The target is a DUF6252 family protein from Hymenobacter, possibly a single domain of it.

Target sequence: MALRKISGWLLSASLLLGACEKEDPVSLLPDSTQTGQNTGGFLLDGTAYPATGWTGSFLGMAGTIPPLEGGYDVSALAPLPGWQVRPEYSLSLNSARGKKQVTVTLYLRKPQVGEFLLNQDTGLPPLAPDSTVVDHATVYISEDSSSELYQTSSRHTGRIVLTVSYPDAAVSAGTFEFTAASTTNPSKTVTVSAGRFDRKQ

Starting nanobody, numbered sequentially along the chain: QVQLQESGGGLVQPGGSLRLSCAASGSISNAVYMGWYRQAPGKQREPVAISEVNGRTDYAEPVKGRFTISRDNAQNKVYLQMNSLKPEDTAVYYCWLRGPTPPLVSWGQGTQVTVSS

Co-folded model of the target and the binder:
Amino acid sequence: MALRKISGWLLSASLLLGACEKEDPVSLLPDSTQTGQNTGGFLLDGTAYPATGWTGSFLGMAGTIPPLEGGYDVSALAPLPGWQVRPEYSLSLNSARGKKQVTVTLYLRKPQVGEFLLNQDTGLPPLAPDSTVVDHATVYISEDSSSELYQTSSRHTGRIVLTVSYPDAAVSAGTFEFTAASTTNPSKTVTVSAGRFDRKQ
Amino acid sequence: QVQLQESGGGLVQPGGSLRLSCAASGSISNAVYMGWYRQAPGKQREPVAISEVNGRTDYAEPVKGRFTISRDNAQNKVYLQMNSLKPEDTAVYYCWLRGPTPPLVSWGQGTQVTVSS
Repeated sequence: MALRKISGWLLSASLLLGACEKEDPVSLLPDSTQTGQNTGGFLLDGTAYPATGWTGSFLGMAGTIPPLEGGYDVSALAPLPGWQVRPEYSLSLNSARGKKQVTVTLYLRKPQVGEFLLNQDTGLPPLAPDSTVVDHATVYISEDSSSELYQTSSRHTGRIVLTVSYPDAAVSAGTFEFTAASTTNPSKTVTVSAGRFDRKQ
Repeated sequence: QVQLQESGGGLVQPGGSLRLSCAASGSISNAVYMGWYRQAPGKQREPVAISEVNGRTDYAEPVKGRFTISRDNAQNKVYLQMNSLKPEDTAVYYCWLRGPTPPLVSWGQGTQVTVSS
């Protein structure tokens, strides 16, 4: 897709940026690769958010927040003793546009190659009963003094597809798309589309 | 790493109240979850209460209706109001928070709560 009004004598039938349509935002995302390149991104309500990470102070930690975090090693969640059932896979994609920071986190109970429907409710993590630890995704958006957490559920659904899952090599790759709603305001939603990641831990 | 410091513990009679406070060394506006755990002598640390950044809260069954968690993002604090205390609430209480990504987890050092006559 392309269209544009680039002036010139030579007419190219395919030269287009400039029809009435905007540029395809998917072109701003990294390619869907499967080799551990530590790339990814998504569209949030149609706007491209390549996983870029960011720099600065975050929860008292100065430095760099990487483009991708996590995967098969959920040891950062392990400090919650007494919990024996957790997702075996938790991957975050971190992106920023100016002051707006967006983190998409994918949770898979059993990360095998295949499709995972994101269509069930889950409780708050440390108190959730074992039967509600399910495949799901969240979107955390922070801008200036405001922040919001969105979550998939039985009413706001989607899917994650793993195309590569090599736990021993800590390589995973896949795609995702979903709608998520504010956890306290179900009419406040976001749509994530064209999601992709290629992760090596 | 965010440093968390609990205060407000102590000795209290059964039926009494305490308010625990957890002060963070940095902004908690990006703490997606904050909460309280407790560890009684000879037992594993267990969750007590959790607060989500949007305002959802949840509580362990033994404390529902007696404990209330709240946040003050402007002062970078989280609180646990503990009412109708029982001897089985005796434990070290730990503040905990998690950011939007899994590695951003912090624990406090704990504050002792003792409920006895």

All structures and binding outcomes here are computed predictions, not measurements.

Round 1 makes Arg56Trp + Thr101His in the nanobody. Arg56, in CDR2, rests against the target's Leu124, Thr183 and Thr184, while Thr101, in CDR3, hydrogen-bonds to target Glu69 and touches Ser92. The variant is a much poorer predicted binder, with no reliable placement on the target. Either new ring may be too bulky for its site, but their effects cannot be separated. The starting sequence remains the working design.

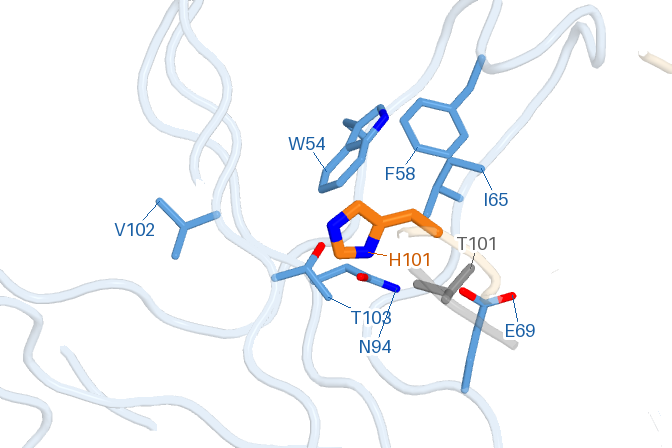
Thr101His overlaid on the earlier pose near target Phe58, Ile65 and Glu69, with the old side chain gray, the new one orange and target residues blue. Here and below, any dashes link polar atoms that lie close in one sampled model; the text goes by what most predictions agree on, which may be fewer bonds.

Round 2 tries Glu52Phe. This CDR2 glutamate lies against the target's Leu124, Leu149 and Thr183 and hydrogen-bonds to the threonine. The result is a much poorer predicted binder, and the change is dropped. No convincing complex emerges. Phenylalanine might seem suited to the leucines, but it cannot keep the hydrogen bond and probably needs more room.

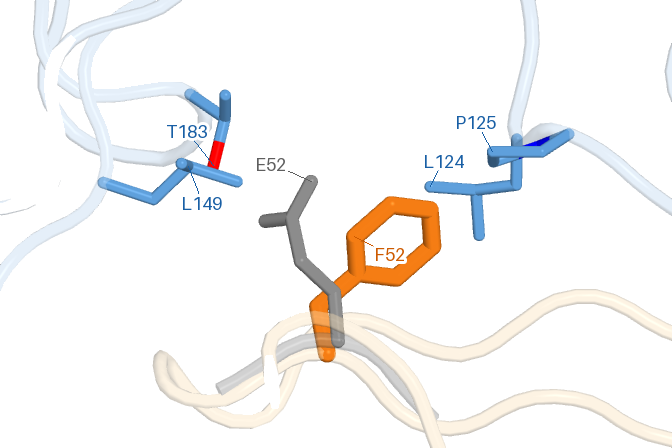
Glu52Phe overlaid on the earlier pose, with target Leu124, Leu149 and Thr183.

In round 3, Arg56Ser alone replaces the side chain lying along the target's Leu124, Thr183 and Thr184. This gives a much poorer predicted binder and is not kept. Its position on the target is uncertain. Serine is likely too short to cover the surface that arginine reaches, and it also lacks the positive charge.

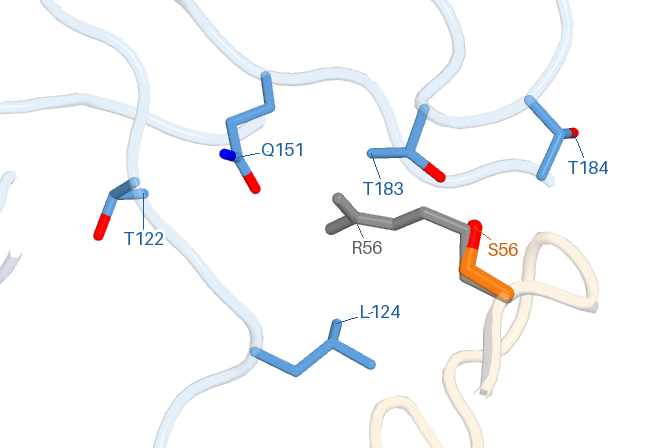
Arg56Ser overlaid on the earlier pose, with target Leu124, Gln151, Thr183 and Thr184.

Round 4 tests Pro100Asn in CDR3, where the proline sits against the target's Phe58, Thr103 and Tyr140. A much poorer predicted binder results, so the proline stays. The nanobody docks differently, with Asn100 only grazing target Asp73 and Val74. A flexible, polar residue plausibly loses both the fit to the aromatic rings and the loop shape that proline imposes.

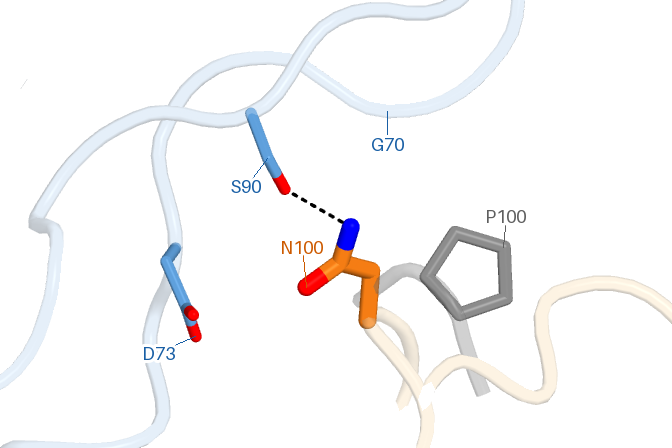
Pro100Asn, with the earlier binder overlaid on the variant's pose, near target Gly70, Asp73 and Ser90.

Round 5 introduces Val53Phe in CDR2. The valine makes only faint contact with the target's Tyr140, Ser147 and Leu149. The variant is set aside as a much poorer predicted binder. It has no dependable docking position, which suggests that the light contact does not mean there is room for a ring.

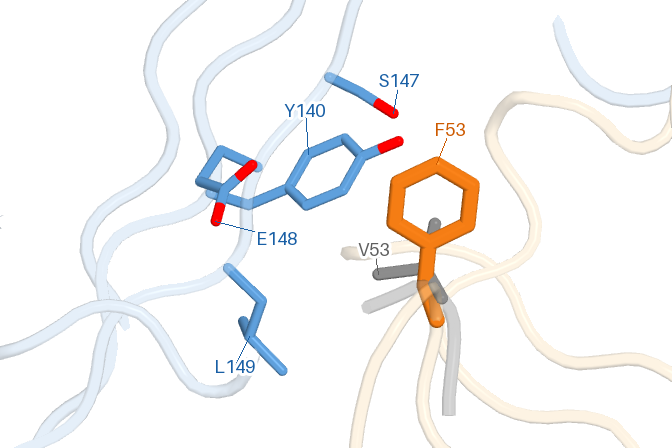
Val53Phe beside target Tyr140, Ser147, Glu148 and Leu149.

Round 6 combines Asn30Gly + Arg56Glu. Asn30, in CDR1, touches target Phe58 and hydrogen-bonds to Tyr140, and Arg56 covers target Leu124, Thr183 and Thr184. Together the changes make a much poorer predicted binder, and neither is kept. The complex cannot be placed with confidence. Losing arginine could be enough, given round 3, so the cost of the glycine is unknown.

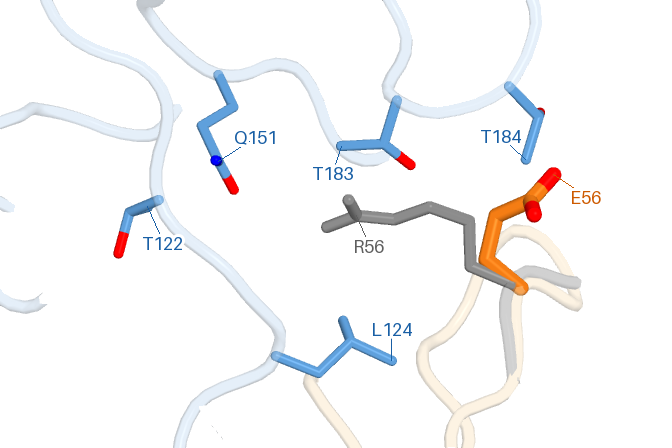
Arg56Glu overlaid on the earlier pose, with target Leu124, Gln151, Thr183 and Thr184.

Round 7 makes Pro103Tyr at a CDR3 position that just brushes the target's Glu69 and Ala76. This is a better predicted binder and becomes the working design. Tyr103 lies against target Glu69, Gly70 and Ala76 and hydrogen-bonds to the backbone of Ser90, while the nanobody's Asp58 picks up target Leu124. The larger ring appears to fill space that proline leaves empty.

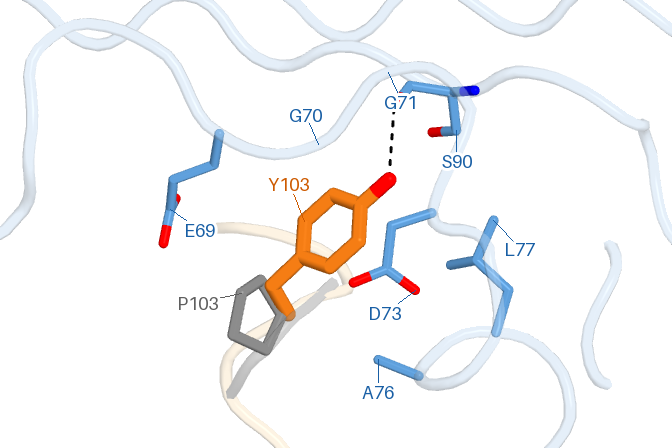
Pro103Tyr among target Glu69, Gly70, Ala76, Leu77 and Ser90.

Round 8 pairs Gly26Lys + Pro100Leu. Gly26, in CDR1, scarcely meets the target's Leu59 and Gly60, and Pro100 now rests on target Tyr140. The pair yields a poorer predicted binder than the working design and is discarded. Lys26 reaches target Leu59, Gly60 and Met61, and Leu100 contacts Trp54, Phe58, Thr103 and Tyr140, though the nanobody's Arg56 leaves target Thr184. These mostly added contacts do not explain the result. Replacing either glycine or proline may disturb a loop's preferred shape.

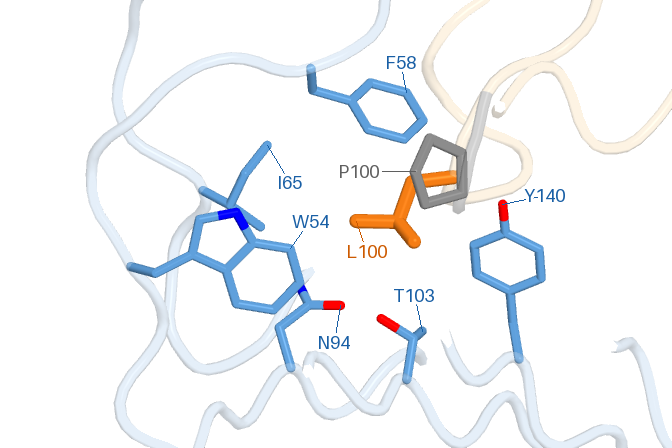
Pro100Leu with target Trp54, Phe58, Thr103 and Tyr140.

Round 9 brings Gly26Asp + Tyr33Asp into CDR1. Gly26 skims the target's Leu59 and Gly60, and Tyr33 leans on target Pro125. The outcome is a much poorer predicted binder, and the working design stands. Asp26 hydrogen-bonds to target Ser57, but Asp33 finds no stable partner. The nanobody also loses the hydrogen bonds from Asn30 to target Tyr140 and Ser142, and from Arg98 to target Tyr107. A short, charged residue probably replaces the ring against proline poorly, although either change could contribute.

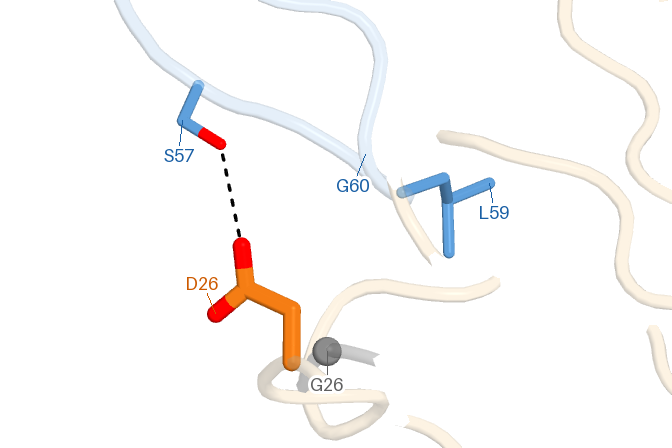
Gly26Asp next to target Ser57, Leu59 and Gly60.

In round 10, Tyr33Leu alone replaces the ring that leans on target Pro125. The variant is a poorer predicted binder and is not carried forward. Leu33 holds no lasting contact, the nanobody's Asn30 again loses its hydrogen bonds to target Tyr140 and Ser142, and its Arg56 leaves target Thr184. Hydrophobicity alone seems insufficient here: tyrosine's reach and flat face probably matter.

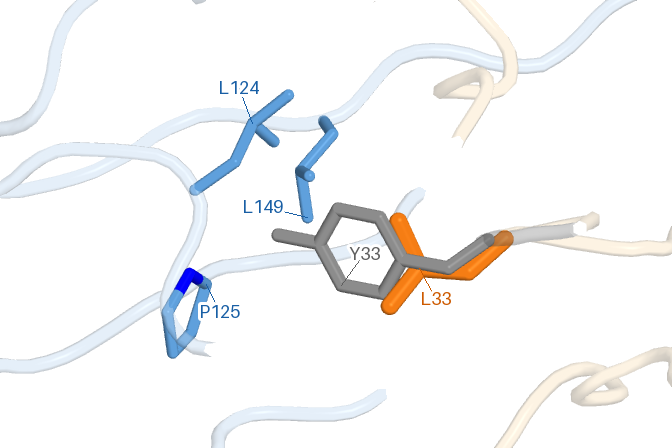
Tyr33Leu near target Leu124, Pro125 and Leu149.

Round 11 tries Glu52Gln, on the side chain that touches target Leu124 and Leu149 and hydrogen-bonds to Thr183. It produces a much poorer predicted binder and is dropped. Gln52 keeps the hydrogen bond but shifts from the leucines to target Pro125. The nanobody's Asn54 loses its packing and backbone hydrogen bond with target Leu149, and its Asn30 loses the bond to target Tyr140. Since glutamine is about the size of glutamate, the acidic group may be what holds CDR2 in place.

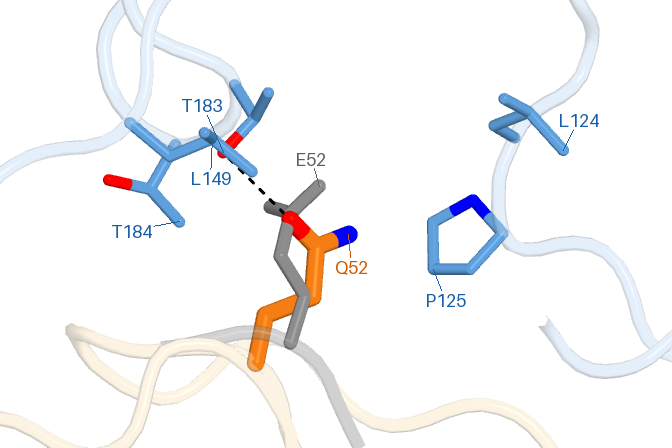
Glu52Gln with target Leu124, Pro125, Leu149 and Thr183.

Round 12 joins Glu52Ile + Gly99Ile. Glu52 sits among the target's Leu124, Leu149 and Thr183, and Gly99, in CDR3, lightly touches target Leu59. This makes a much poorer predicted binder, so both changes are left behind. No trustworthy pose is found. Removing the acid at position 52 fits the earlier losses there, but a branched side chain in place of glycine could also strain CDR3.

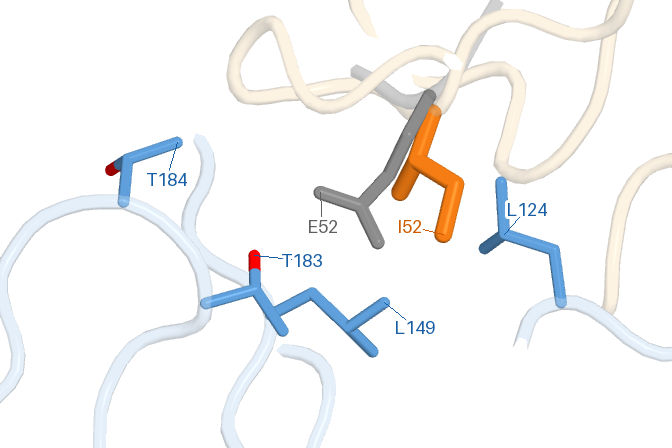
Glu52Ile with target Leu124, Leu149, Thr183 and Thr184.

Round 13 tests Val32Ile + Glu52Asp. Val32, in CDR1, rests on the target's Tyr140 and Leu149, and Glu52 touches both target Leu124 and Leu149 while hydrogen-bonding to Thr183. The variant is a better predicted binder, and both changes join Tyr103 in the working design. Ile32 keeps the valine's partners, and Asp52 keeps the leucines and the hydrogen bond. In the framework, Gln3 and Leu4 take over target Leu59 from Val2, and Ser25 hydrogen-bonds to that leucine's backbone, while the nanobody's Asn30 gives up its bonds to target Tyr140 and Ser142. Isoleucine may fill its site more fully, or the shorter acid may seat CDR2 more snugly, but neither is tested alone.

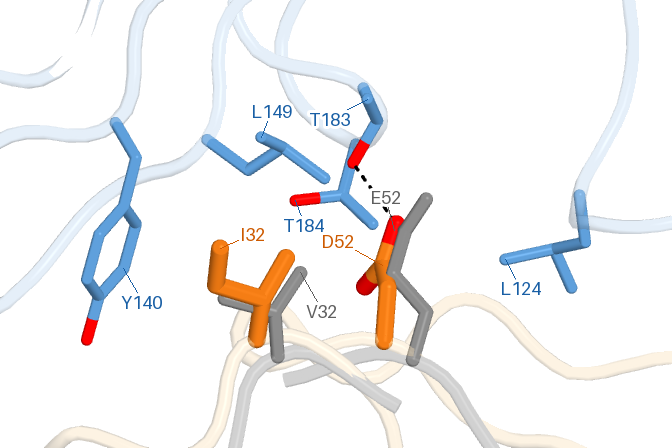
Val32Ile + Glu52Asp with target Leu124, Tyr140, Leu149 and Thr183.

Round 14 makes Tyr33Arg + Asp58Arg. Tyr33 now covers the target's Leu124, Pro125 and Leu149, and Asp58, in CDR2, touches target Leu127. A much poorer predicted binder comes out, and the working design is unchanged. Arg33 keeps target Leu124 and Pro125 but not Leu149, and Arg58 touches Leu124 and Leu127. In CDR1, Asn30 and Ala31 leave target Phe58, and Ile32 leaves target Leu149. Losing the tyrosine ring may loosen that loop, and added positive charge may suit this nonpolar patch badly. The two changes are not separated.

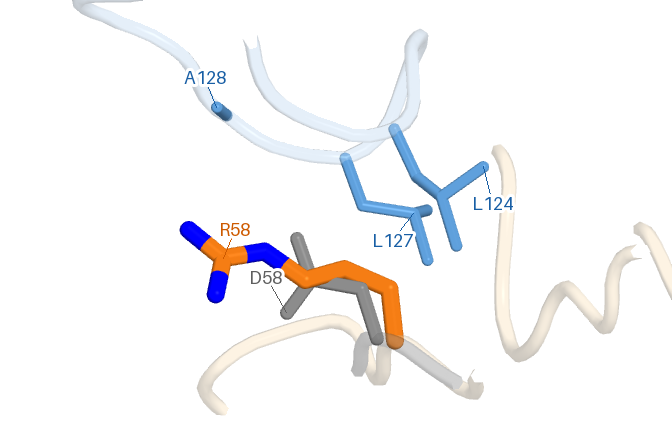
Asp58Arg beside target Leu124, Leu127 and Ala128.

Round 15 tries Tyr103Phe. The tyrosine lies against the target's Glu69, Gly70, Ala76, Leu77 and Ser92 and hydrogen-bonds to the backbone and side chain of Ser90. The variant is a comparable predicted binder, and the working design keeps tyrosine. Phe103 retains the packing and extends it to target Ser90 and Leu91, while the nanobody's Trp107 gains target Pro79. This suggests that the ring supplies most of the benefit and the hydroxyl is dispensable.

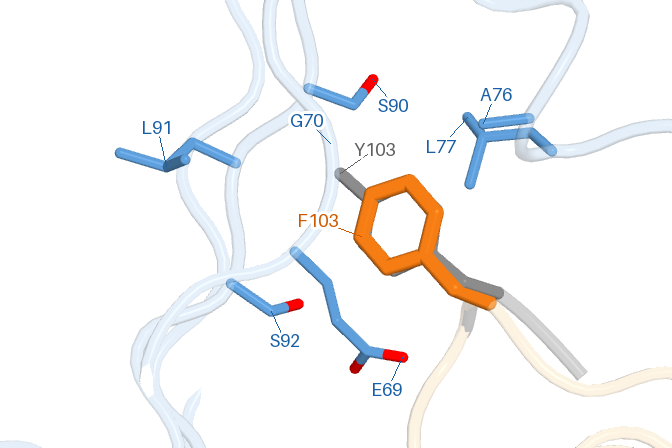
Tyr103Phe among target Glu69, Ala76, Leu77, Ser90, Leu91 and Ser92.

The best design overall carries Val32Ile + Glu52Asp + Pro103Tyr. It is a much better predicted binder than the starting nanobody, and its interface is modelled with confidence.

Its sequence: QVQLQESGGGLVQPGGSLRLSCAASGSISNAIYMGWYRQAPGKQREPVAISDVNGRTDYAEPVKGRFTISRDNAQNKVYLQMNSLKPEDTAVYYCWLRGPTPYLVSWGQGTQVTVSS

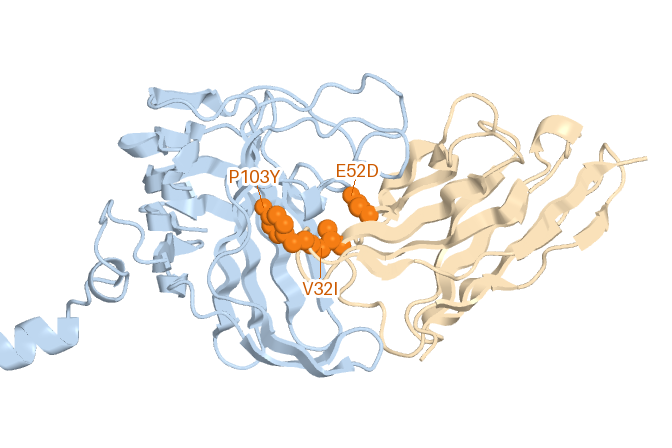
The whole final complex, with the target pale blue, the nanobody pale orange and the side chains that differ from the start as orange spheres.

Against this target, the predictions favor an aromatic ring, tyrosine or phenylalanine, at nanobody position 103, filling the site by target Glu69, Ala76, Leu77 and Ser90. Elsewhere in CDR3 they favor proline at 100, against target Trp54, Phe58 and Ile65. In CDR1 they favor tyrosine at 33 over target Leu124, Pro125 and Leu149, and a branched hydrophobic residue at 32 against target Tyr140 and Leu149.

In CDR2 they favor an acid at 52 that hydrogen-bonds to target Thr183, with the best result from aspartate alongside Ile32. They also favor a small residue at 53 and arginine at 56, which lies along target Leu124 and Thr183 and hydrogen-bonds to Gln151. The nanobody's Asn54, bonded to target Leu149, Ser182 and Thr183, and its framework contacts with target Leu59, Leu80 and Trp83 complete the modelled interface, though these positions are untested.

The predictions argue against neutral residues at 52, a large ring at 53, and replacing Tyr33, Arg56 or Pro100. Extra contacts alone are a weak guide, since a change can add them locally while the design as a whole becomes a poorer predicted binder.